How does a small helical protein get a grip on a surface where greasy side chains lie among acidic ones, and firm strands give way to loops? That was the problem posed by this site on an acyl-CoA transferase from Rhodobacterales. Covering hydrocarbon generally pays, but pulling water away from a carboxylate or an exposed backbone carries a cost unless the binder offers a partner in return.

The target sequence, possibly one domain of the protein, was: MPSTHETAIAALVAALAPHPARVLREAELPHACPAEGLINVQPADPDEGEQHLGTGTREFERDIELECVVQGSDAEERDAGLDALMQGVVALLLADRSLGGAVTYLRVNAPQGTDVVPMDGAESLKGAVLPVTIYYETPDNPME

The starting minibinder, 82 residues long, was: GEEERKRLALERIMSVVKSARKAMAKFASIAENSKDKRKVRLAKFFFQVVSQNAAKAILEIFEEYGVDDEELKRKVMELLNS

Modelled complex:
Amino acid sequence: MPSTHETAIAALVAALAPHPARVLREAELPHACPAEGLINVQPADPDEGEQHLGTGTREFERDIELECVVQGSDAEERDAGLDALMQGVVALLLADRSLGGAVTYLRVNAPQGTDVVPMDGAESLKGAVLPVTIYYETPDNPME
Amino acid sequence: GEEERKRLALERIMSVVKSARKAMAKFASIAENSKDKRKVRLAKFFFQVVSQNAAKAILEIFEEYGVDDEELKRKVMELLNS
Repeated sequence: MPSTHETAIAALVAALAPHPARVLREAELPHACPAEGLINVQPADPDEGEQHLGTGTREFERDIELECVVQGSDAEERDAGLDALMQGVVALLLADRSLGGAVTYLRVNAPQGTDVVPMDGAESLKGAVLPVTIYYETPDNPME
Repeated sequence: GEEERKRLALERIMSVVKSARKAMAKFASIAENSKDKRKVRLAKFFFQVVSQNAAKAILEIFEEYGVDDEELKRKVMELLNS
């Protein structure tokens, strides 16, 4: 049975399933950017808050970076495409901030690290990171 | 002829290689020198996407021009990744 940590990440990835972009989790293998775009889900380590003395409940905060990439030959197309991709992600996540009860709630932060990759003879790329923070709790056993 | 098709294909391919290698060098430098773990990870991700998009474009150009020279393809891919 997966831990709360794994359940939370899996729920986030599952929430993105309706998105037209290709969704990857911690991609290690090379991937070309498909026409619909690419989203790589990159969780950071959990950060633990103070444990509740009476209950033993442990509170966690975890940053999850959504690395988003689009392609296009025209700068305006890339700008609009990346914006639309990220708007679609936010719409899916804000539709259920608890991810079906897998987390207490989530927050989506402003895009970071926007960059353009010019290419000759191939589609140019545009990417950014869309940061998500999830909040969840475990019992005293942190791997439950 | 085949020789003319090969020459025209290589003209387009070398443009792809040049731009891809420039982008890959940028991201490799960021990955090696940045103290920001997020920037390093993102640079590594972009490096891989650029490499794969370039490789795909190169193969599409070879196919478009009907060039079926496996040694030439191998040499071009080696140049891309050198």

Every structure and outcome I describe was computed, and none was measured. In the starting model, the binder's first helix lay along target residues D115 to G121, while its second crossed the strands and reached the target loop around P30. Each mutant was built on the best design up to that point, the current lead, and compared with it.

The first mutant changed A to G at position 57, in the second helix. My guess, from the prediction, was that this weakened binding. The alanine methyl had rested against target A122, and glycine made no lasting contact. Glycine also tends to loosen helices, so either effect could have contributed.

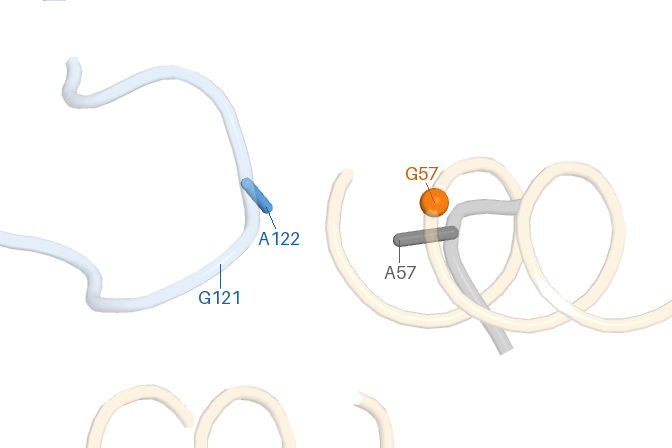
A to G at position 57 beside target G121 and A122, with the old side chain gray, the new one orange and target residues blue. Each close-up shows one of several predicted models, with close polar atoms joined by dashes; the discussion ignores those that don't recur across predictions.

The next mutant combined V to E at position 16 with Q to F at position 48. It was expected to bind far more weakly than the current lead. Binder V16 had touched target G121, and Q48 target P30, but now the binder could not be placed reliably. A new carboxylate near target D120 was a plausible culprit, although neither edit was tested alone.

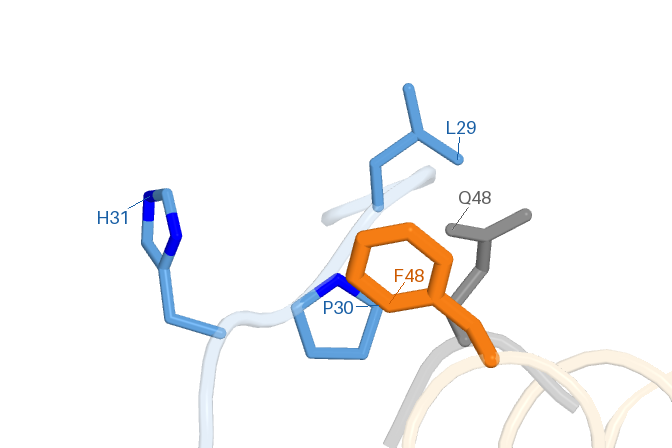
Q to F at position 48, near target L29, P30 and H31.

What was modeled next was V to M at position 49 with Q to L at position 52, and it appeared to impair binding. Binder L52 met the same target residues as the glutamine, P30, H31 and A32. Methionine kept valine's contact with target L125 and also reached C33, L38 and V69. Wider contact did not mean a better fit, and I could not assign the loss to either edit.

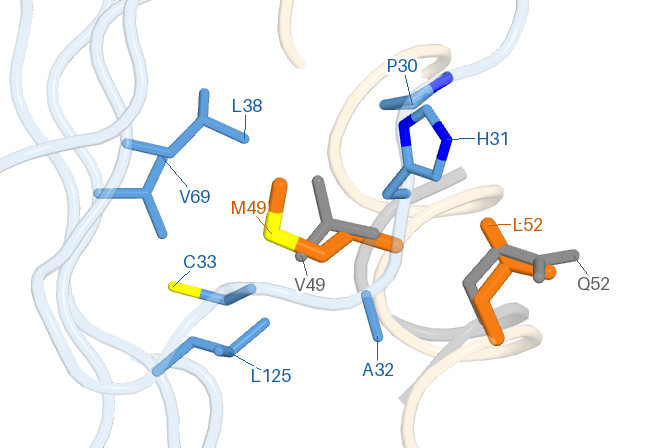
V to M at position 49 and Q to L at position 52, with target P30 to C33, L38, V69 and L125.

Taken on its own, R to K at position 41 appeared roughly neutral for predicted binding. The arginine had lain against target Q42 and formed salt bridges with E65 and E67, whereas lysine only grazed Q42 and E67. Those bridges were apparently worth little, perhaps because water competed for the charges. The starting design remained the current lead.

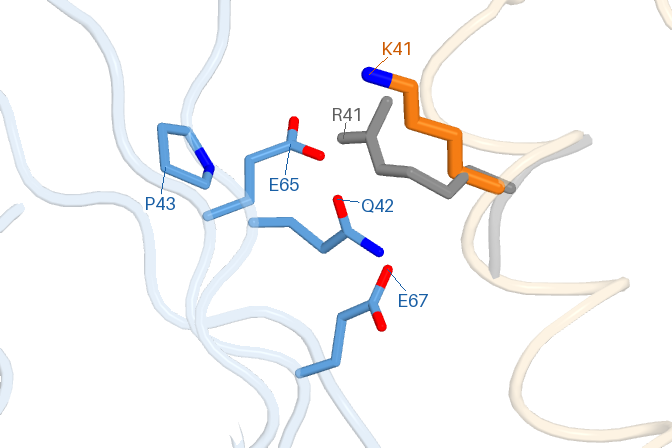
R to K at position 41, with target Q42, E65 and E67.

Then came S to E at position 19, in the first helix, and my reading of the prediction was that it greatly weakened binding. The serine had nestled against target M119 and D120, hydrogen bonding to the D120 backbone. With glutamate, no convincing complex emerged. A longer side chain probably did not fit so close to the loop, and its charge may have repelled target D120.

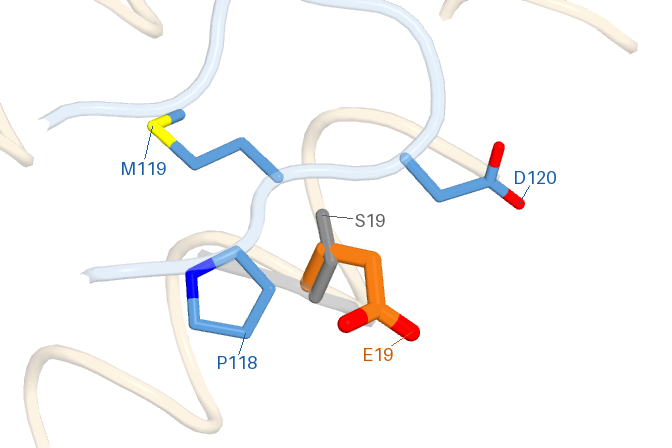
S to E at position 19, against target P118, M119 and D120.

The mutant with N to T at position 53 was expected to bind more strongly than the current lead. Asparagine had touched target A32 and hydrogen bonded to Q71 and the C33 backbone. Threonine kept the C33 bond and traded the others for contact with target M119 and L125. Its hydroxyl and methyl seemed well suited to a spot where backbone met hydrophobic side chains. Elsewhere, binder S15 reached target D120, R38 paired with target D63, and V49 met target L38. This edit was carried forward.

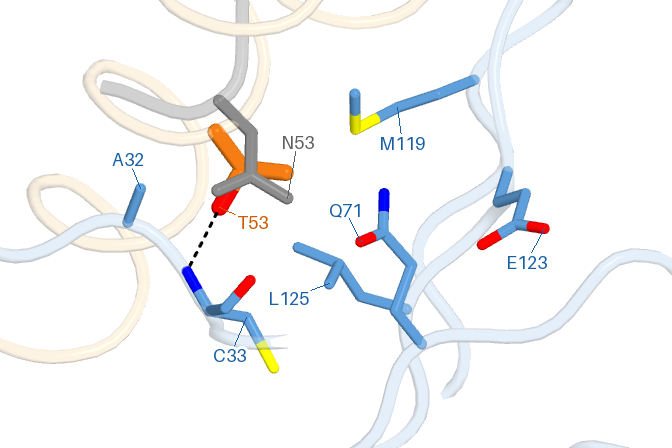
N to T at position 53, among target A32, C33, Q71, M119 and L125.

Modeled on that background were R to E at position 12 and S to W at position 19, which together appeared to impair binding severely. Binder R12 had only brushed target D120 and G121, while S19 had bonded to the D120 backbone. The mutant had no trustworthy bound arrangement. Tryptophan may have crowded the loop, or glutamate repelled it, and the pair could not distinguish these explanations.

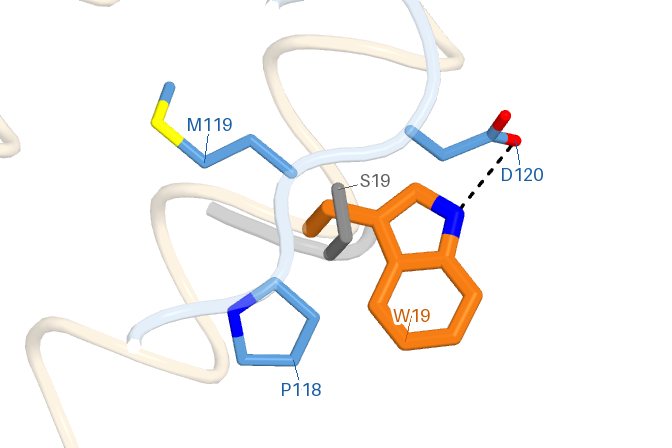
S to W at position 19, against target P118, M119 and D120.

By itself, V to I at position 49 was predicted to disfavor binding. Isoleucine kept the contact with target L38 and added L125, but binder Q48 left target P30, and R38 lost its bridge to target D63. I inferred that even an extra carbon here could nudge the second helix out of place.

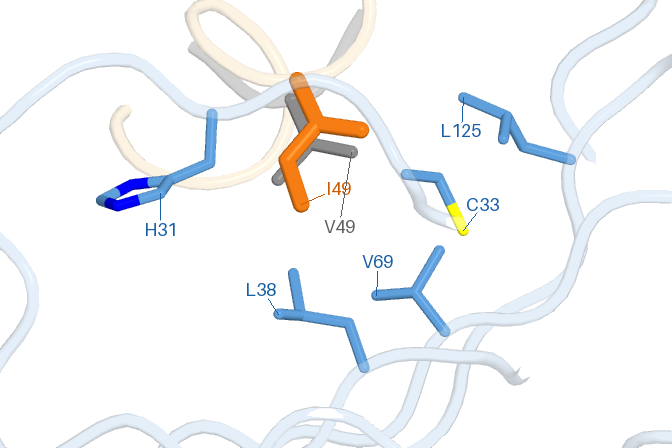
V to I at position 49, with target C33, L38, V69 and L125.

For F to V at position 45, my guess from the model was much weaker binding. The ring had stretched from the second helix across target strand residues L38, N40 and E67, and valine reached only E67. New contacts from neighboring binder F46 did not make up the difference. This patch seemed to need a broad side chain to cover it.

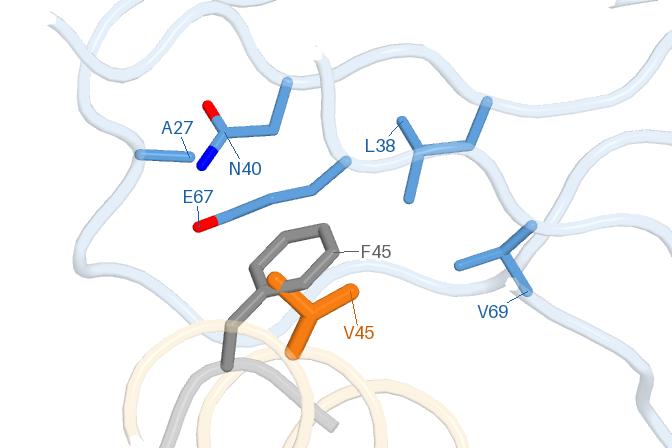
F to V at position 45, over target L38, N40, E67 and V69.

The mutant carrying S to R at position 15 was predicted to show stronger binding than the current lead. Serine had simply touched target D120, whereas arginine lay against it and formed a salt bridge. Binder F45 also gained contact with target V69. Giving the loop's carboxylate a positive partner was the likeliest benefit, and R15 joined T53 in the current lead.

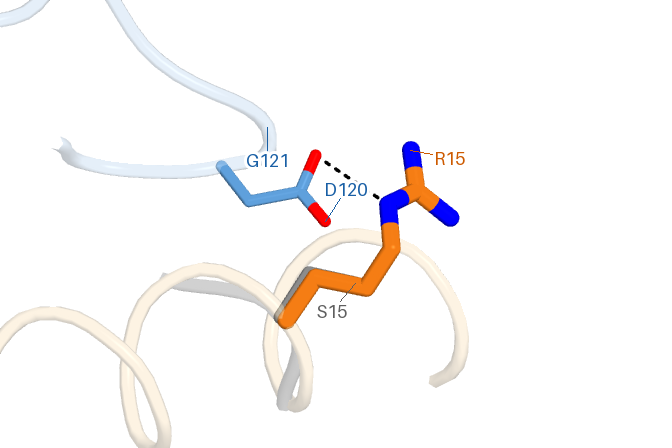
S to R at position 15, beside target D120 and G121.

What was modeled in the following mutant was R to K at position 15, and it appeared to impair binding. Lysine still touched target D120, but without the salt bridge, and binder R12 lost its contact and hydrogen bond with the target G121 backbone. Positive charge alone seemed insufficient, so arginine's reach and its broad guanidinium group probably mattered.

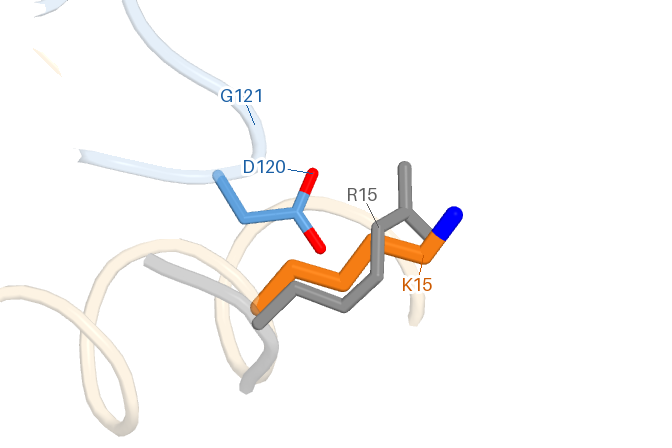
R to K at position 15, beside target D120 and G121.

Taken alone, V to F at position 49 appeared strongly unfavorable for computed binding. Valine had sat against target L38, and with phenylalanine the binder found no dependable placement. That left no new contacts to inspect, but a ring too large for the space would agree with the milder setback from isoleucine.

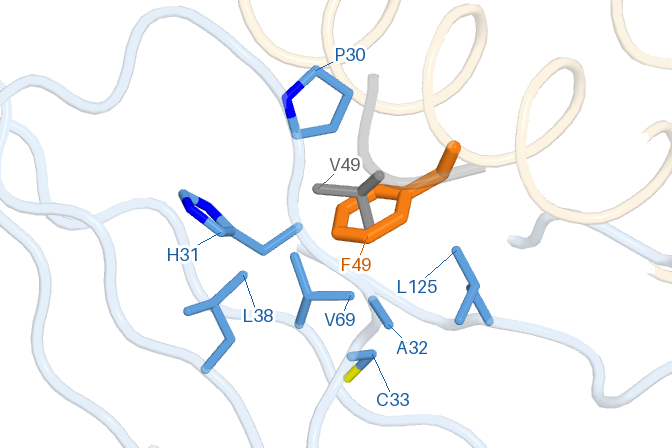
V to F at position 49, among target P30 to C33, L38, V69 and L125.

My reading of the prediction for F to M at position 27 was that it sharply weakened binding. From the first helix, the ring had leaned on target V117, while methionine merely skimmed D115. Binder R12 and R38 also lost their links to target G121 and D63, respectively. A flexible chain apparently could not replace the rigid ring on this strand.

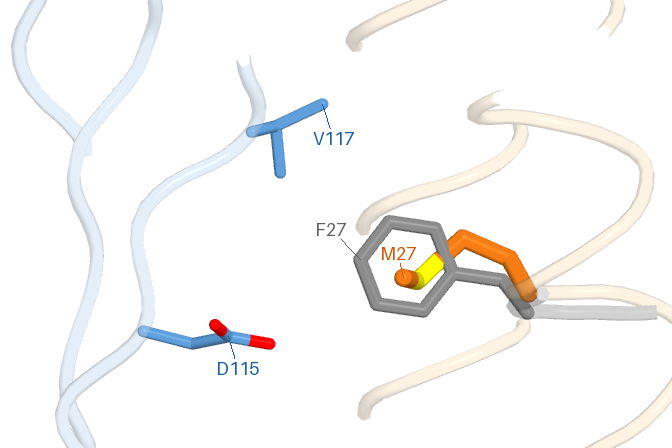
F to M at position 27, near target D115 and V117.

The mutant pairing F to M at position 45 with Q to R at position 48 was expected to bind much more weakly than the current lead. Methionine retained target E67 and V69 but let go of L38 and N40. Arginine settled against target P30, which glutamine had only brushed in the current lead. I suspected the missing ring, although this pair could not establish that.

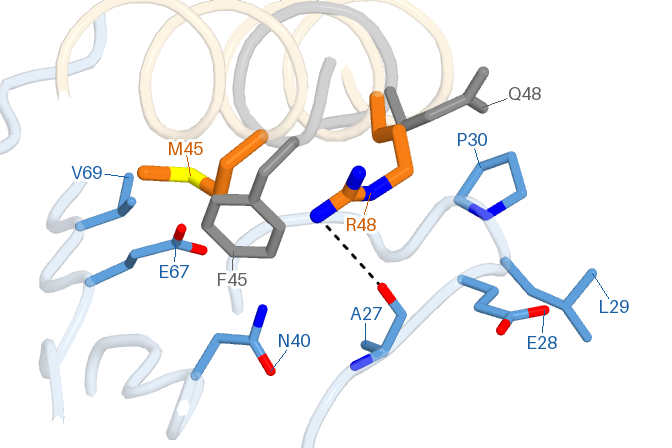
F to M at position 45 and Q to R at position 48, with target A27 to P30, N40, E67 and V69.

Modeled together, V to Y at position 49 and Q to M at position 52 appeared to impair binding greatly. Valine had contacted target L38, and glutamine the target loop from P30 to A32, but the mutant gave no credible complex. Crowding by tyrosine would fit the phenylalanine result at position 49, though methionine's share remained unknown.

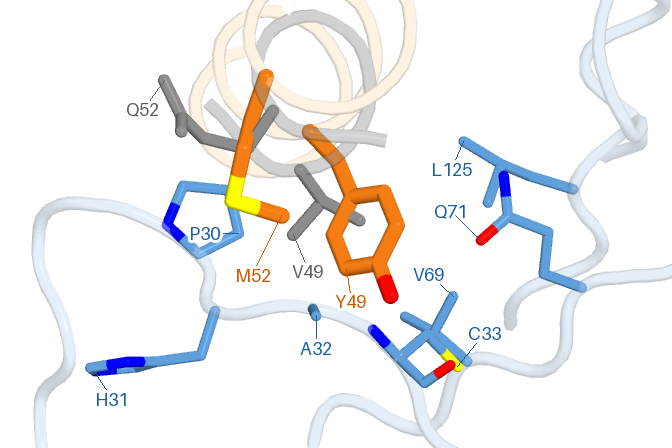
V to Y at position 49 and Q to M at position 52, with target P30 to C33, V69, Q71 and L125.

In isolation, R to Q at position 41 appeared to leave predicted binding about the same. Glutamine stayed against target Q42, as arginine had, and added a hydrogen bond to it. Together with the lysine mutant, this suggested a tolerant position that did not require a charge. The current lead kept its arginine.

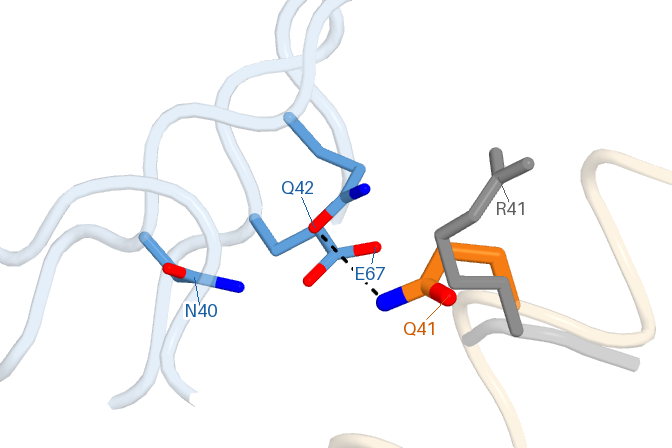
R to Q at position 41, with target N40, Q42 and E67.

Then F to M at position 45 came without a partner, and my guess from the model was that it weakened binding substantially. Methionine again touched target E67 and V69 while losing L38 and N40. Farther away, binder R15 lost its salt bridge to target D120. This edit alone was thus enough for a large setback, suggesting that the ring's shape mattered beyond its hydrophobicity.

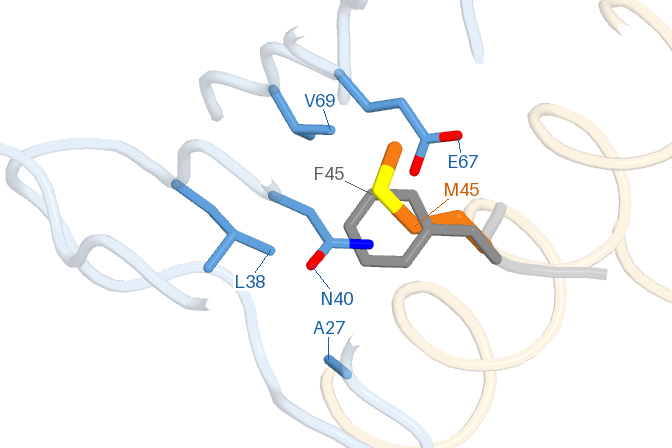
F to M at position 45, over target L38, N40, E67 and V69.

The mutant with V to Y at position 50 was predicted to show weaker binding than the current lead. Valine had touched target V117. Tyrosine kept that contact, extended to target P118, M119 and L125, and hydrogen bonded to the backbone of P118 and M119. These richer contacts did not explain the result.

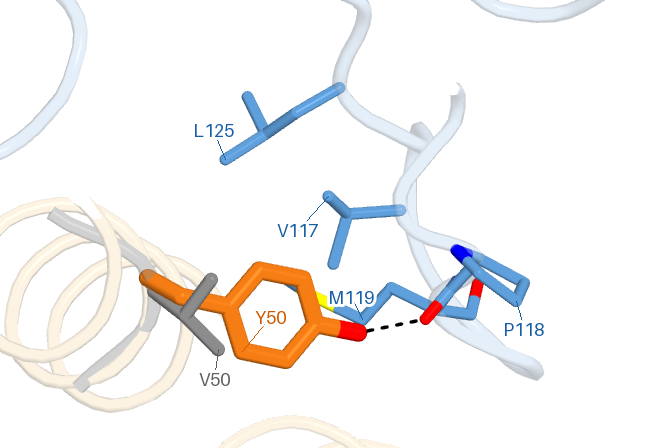
V to Y at position 50, among target V117, P118, M119 and L125.

What was modeled next was L to S at position 42 with Q to A at position 52, and it appeared to enhance binding. Serine stayed against target E67 but gave up leucine's contact with V129, which binder F46 picked up. Alanine preserved glutamine's contacts with target P30, H31 and A32. Meanwhile, binder R41 gained a hydrogen bond to the target P43 backbone, and F45 exchanged target V69 for A27. Smaller side chains may have let the helix settle more comfortably, but neither edit could claim the credit alone. Both were kept.

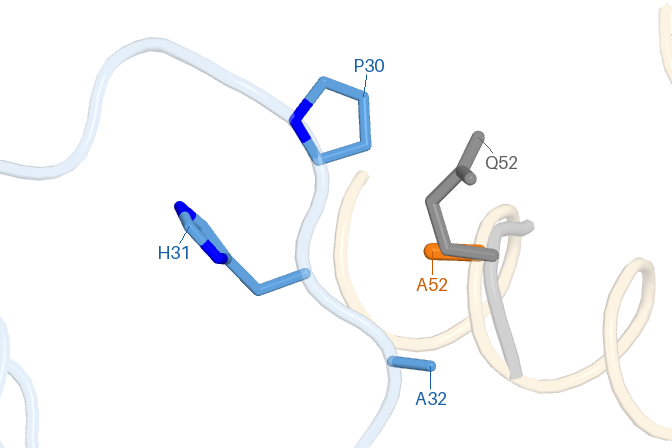
Q to A at position 52, against target P30, H31 and A32.

That mutant was the best design overall, and it was predicted to bind far better than the start, with a confidently modeled interface. It carried S to R at position 15, L to S at position 42, Q to A at position 52 and N to T at position 53.

Its sequence was: GEEERKRLALERIMRVVKSARKAMAKFASIAENSKDKRKVRSAKFFFQVVSATAAKAILEIFEEYGVDDEELKRKVMELLNS

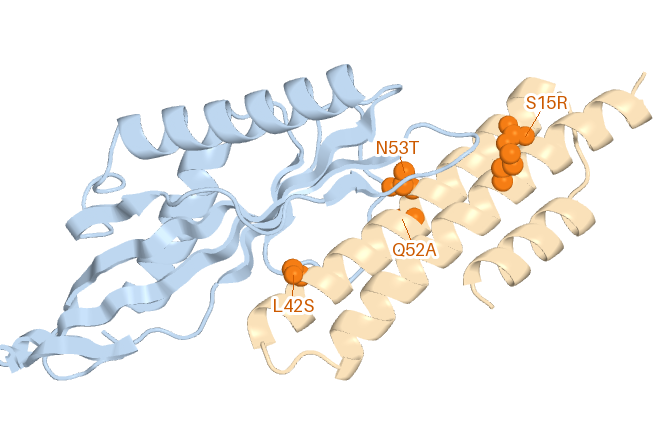
The whole final complex, with the target pale blue, the binder pale orange and side chains that differ from the start as orange spheres.

So what did this target want? Over its strands, the predictions favored aromatic rings, with binder F27 on target V117 and binder F45 across target L38, N40 and E67. At the acidic loop, they favored arginine at binder position 15 to pair with target D120, and a small serine at 19 to bond with its backbone. At binder position 53 they preferred threonine, which served both the target C33 backbone and the hydrophobic M119 and L125.

Around those anchors, the predictions favored compact binder residues: valines at 49 and 50, alanine over glycine at 57, and, as a pair, serine at 42 with alanine at 52. Position 41 tolerated other polar side chains. They argued against giving up either ring, enlarging positions 49 or 50, or bringing acidic or bulky groups up to the target D120 loop at position 19. Here, a side chain that touched more of the target often made a poorer predicted binder than a smaller one.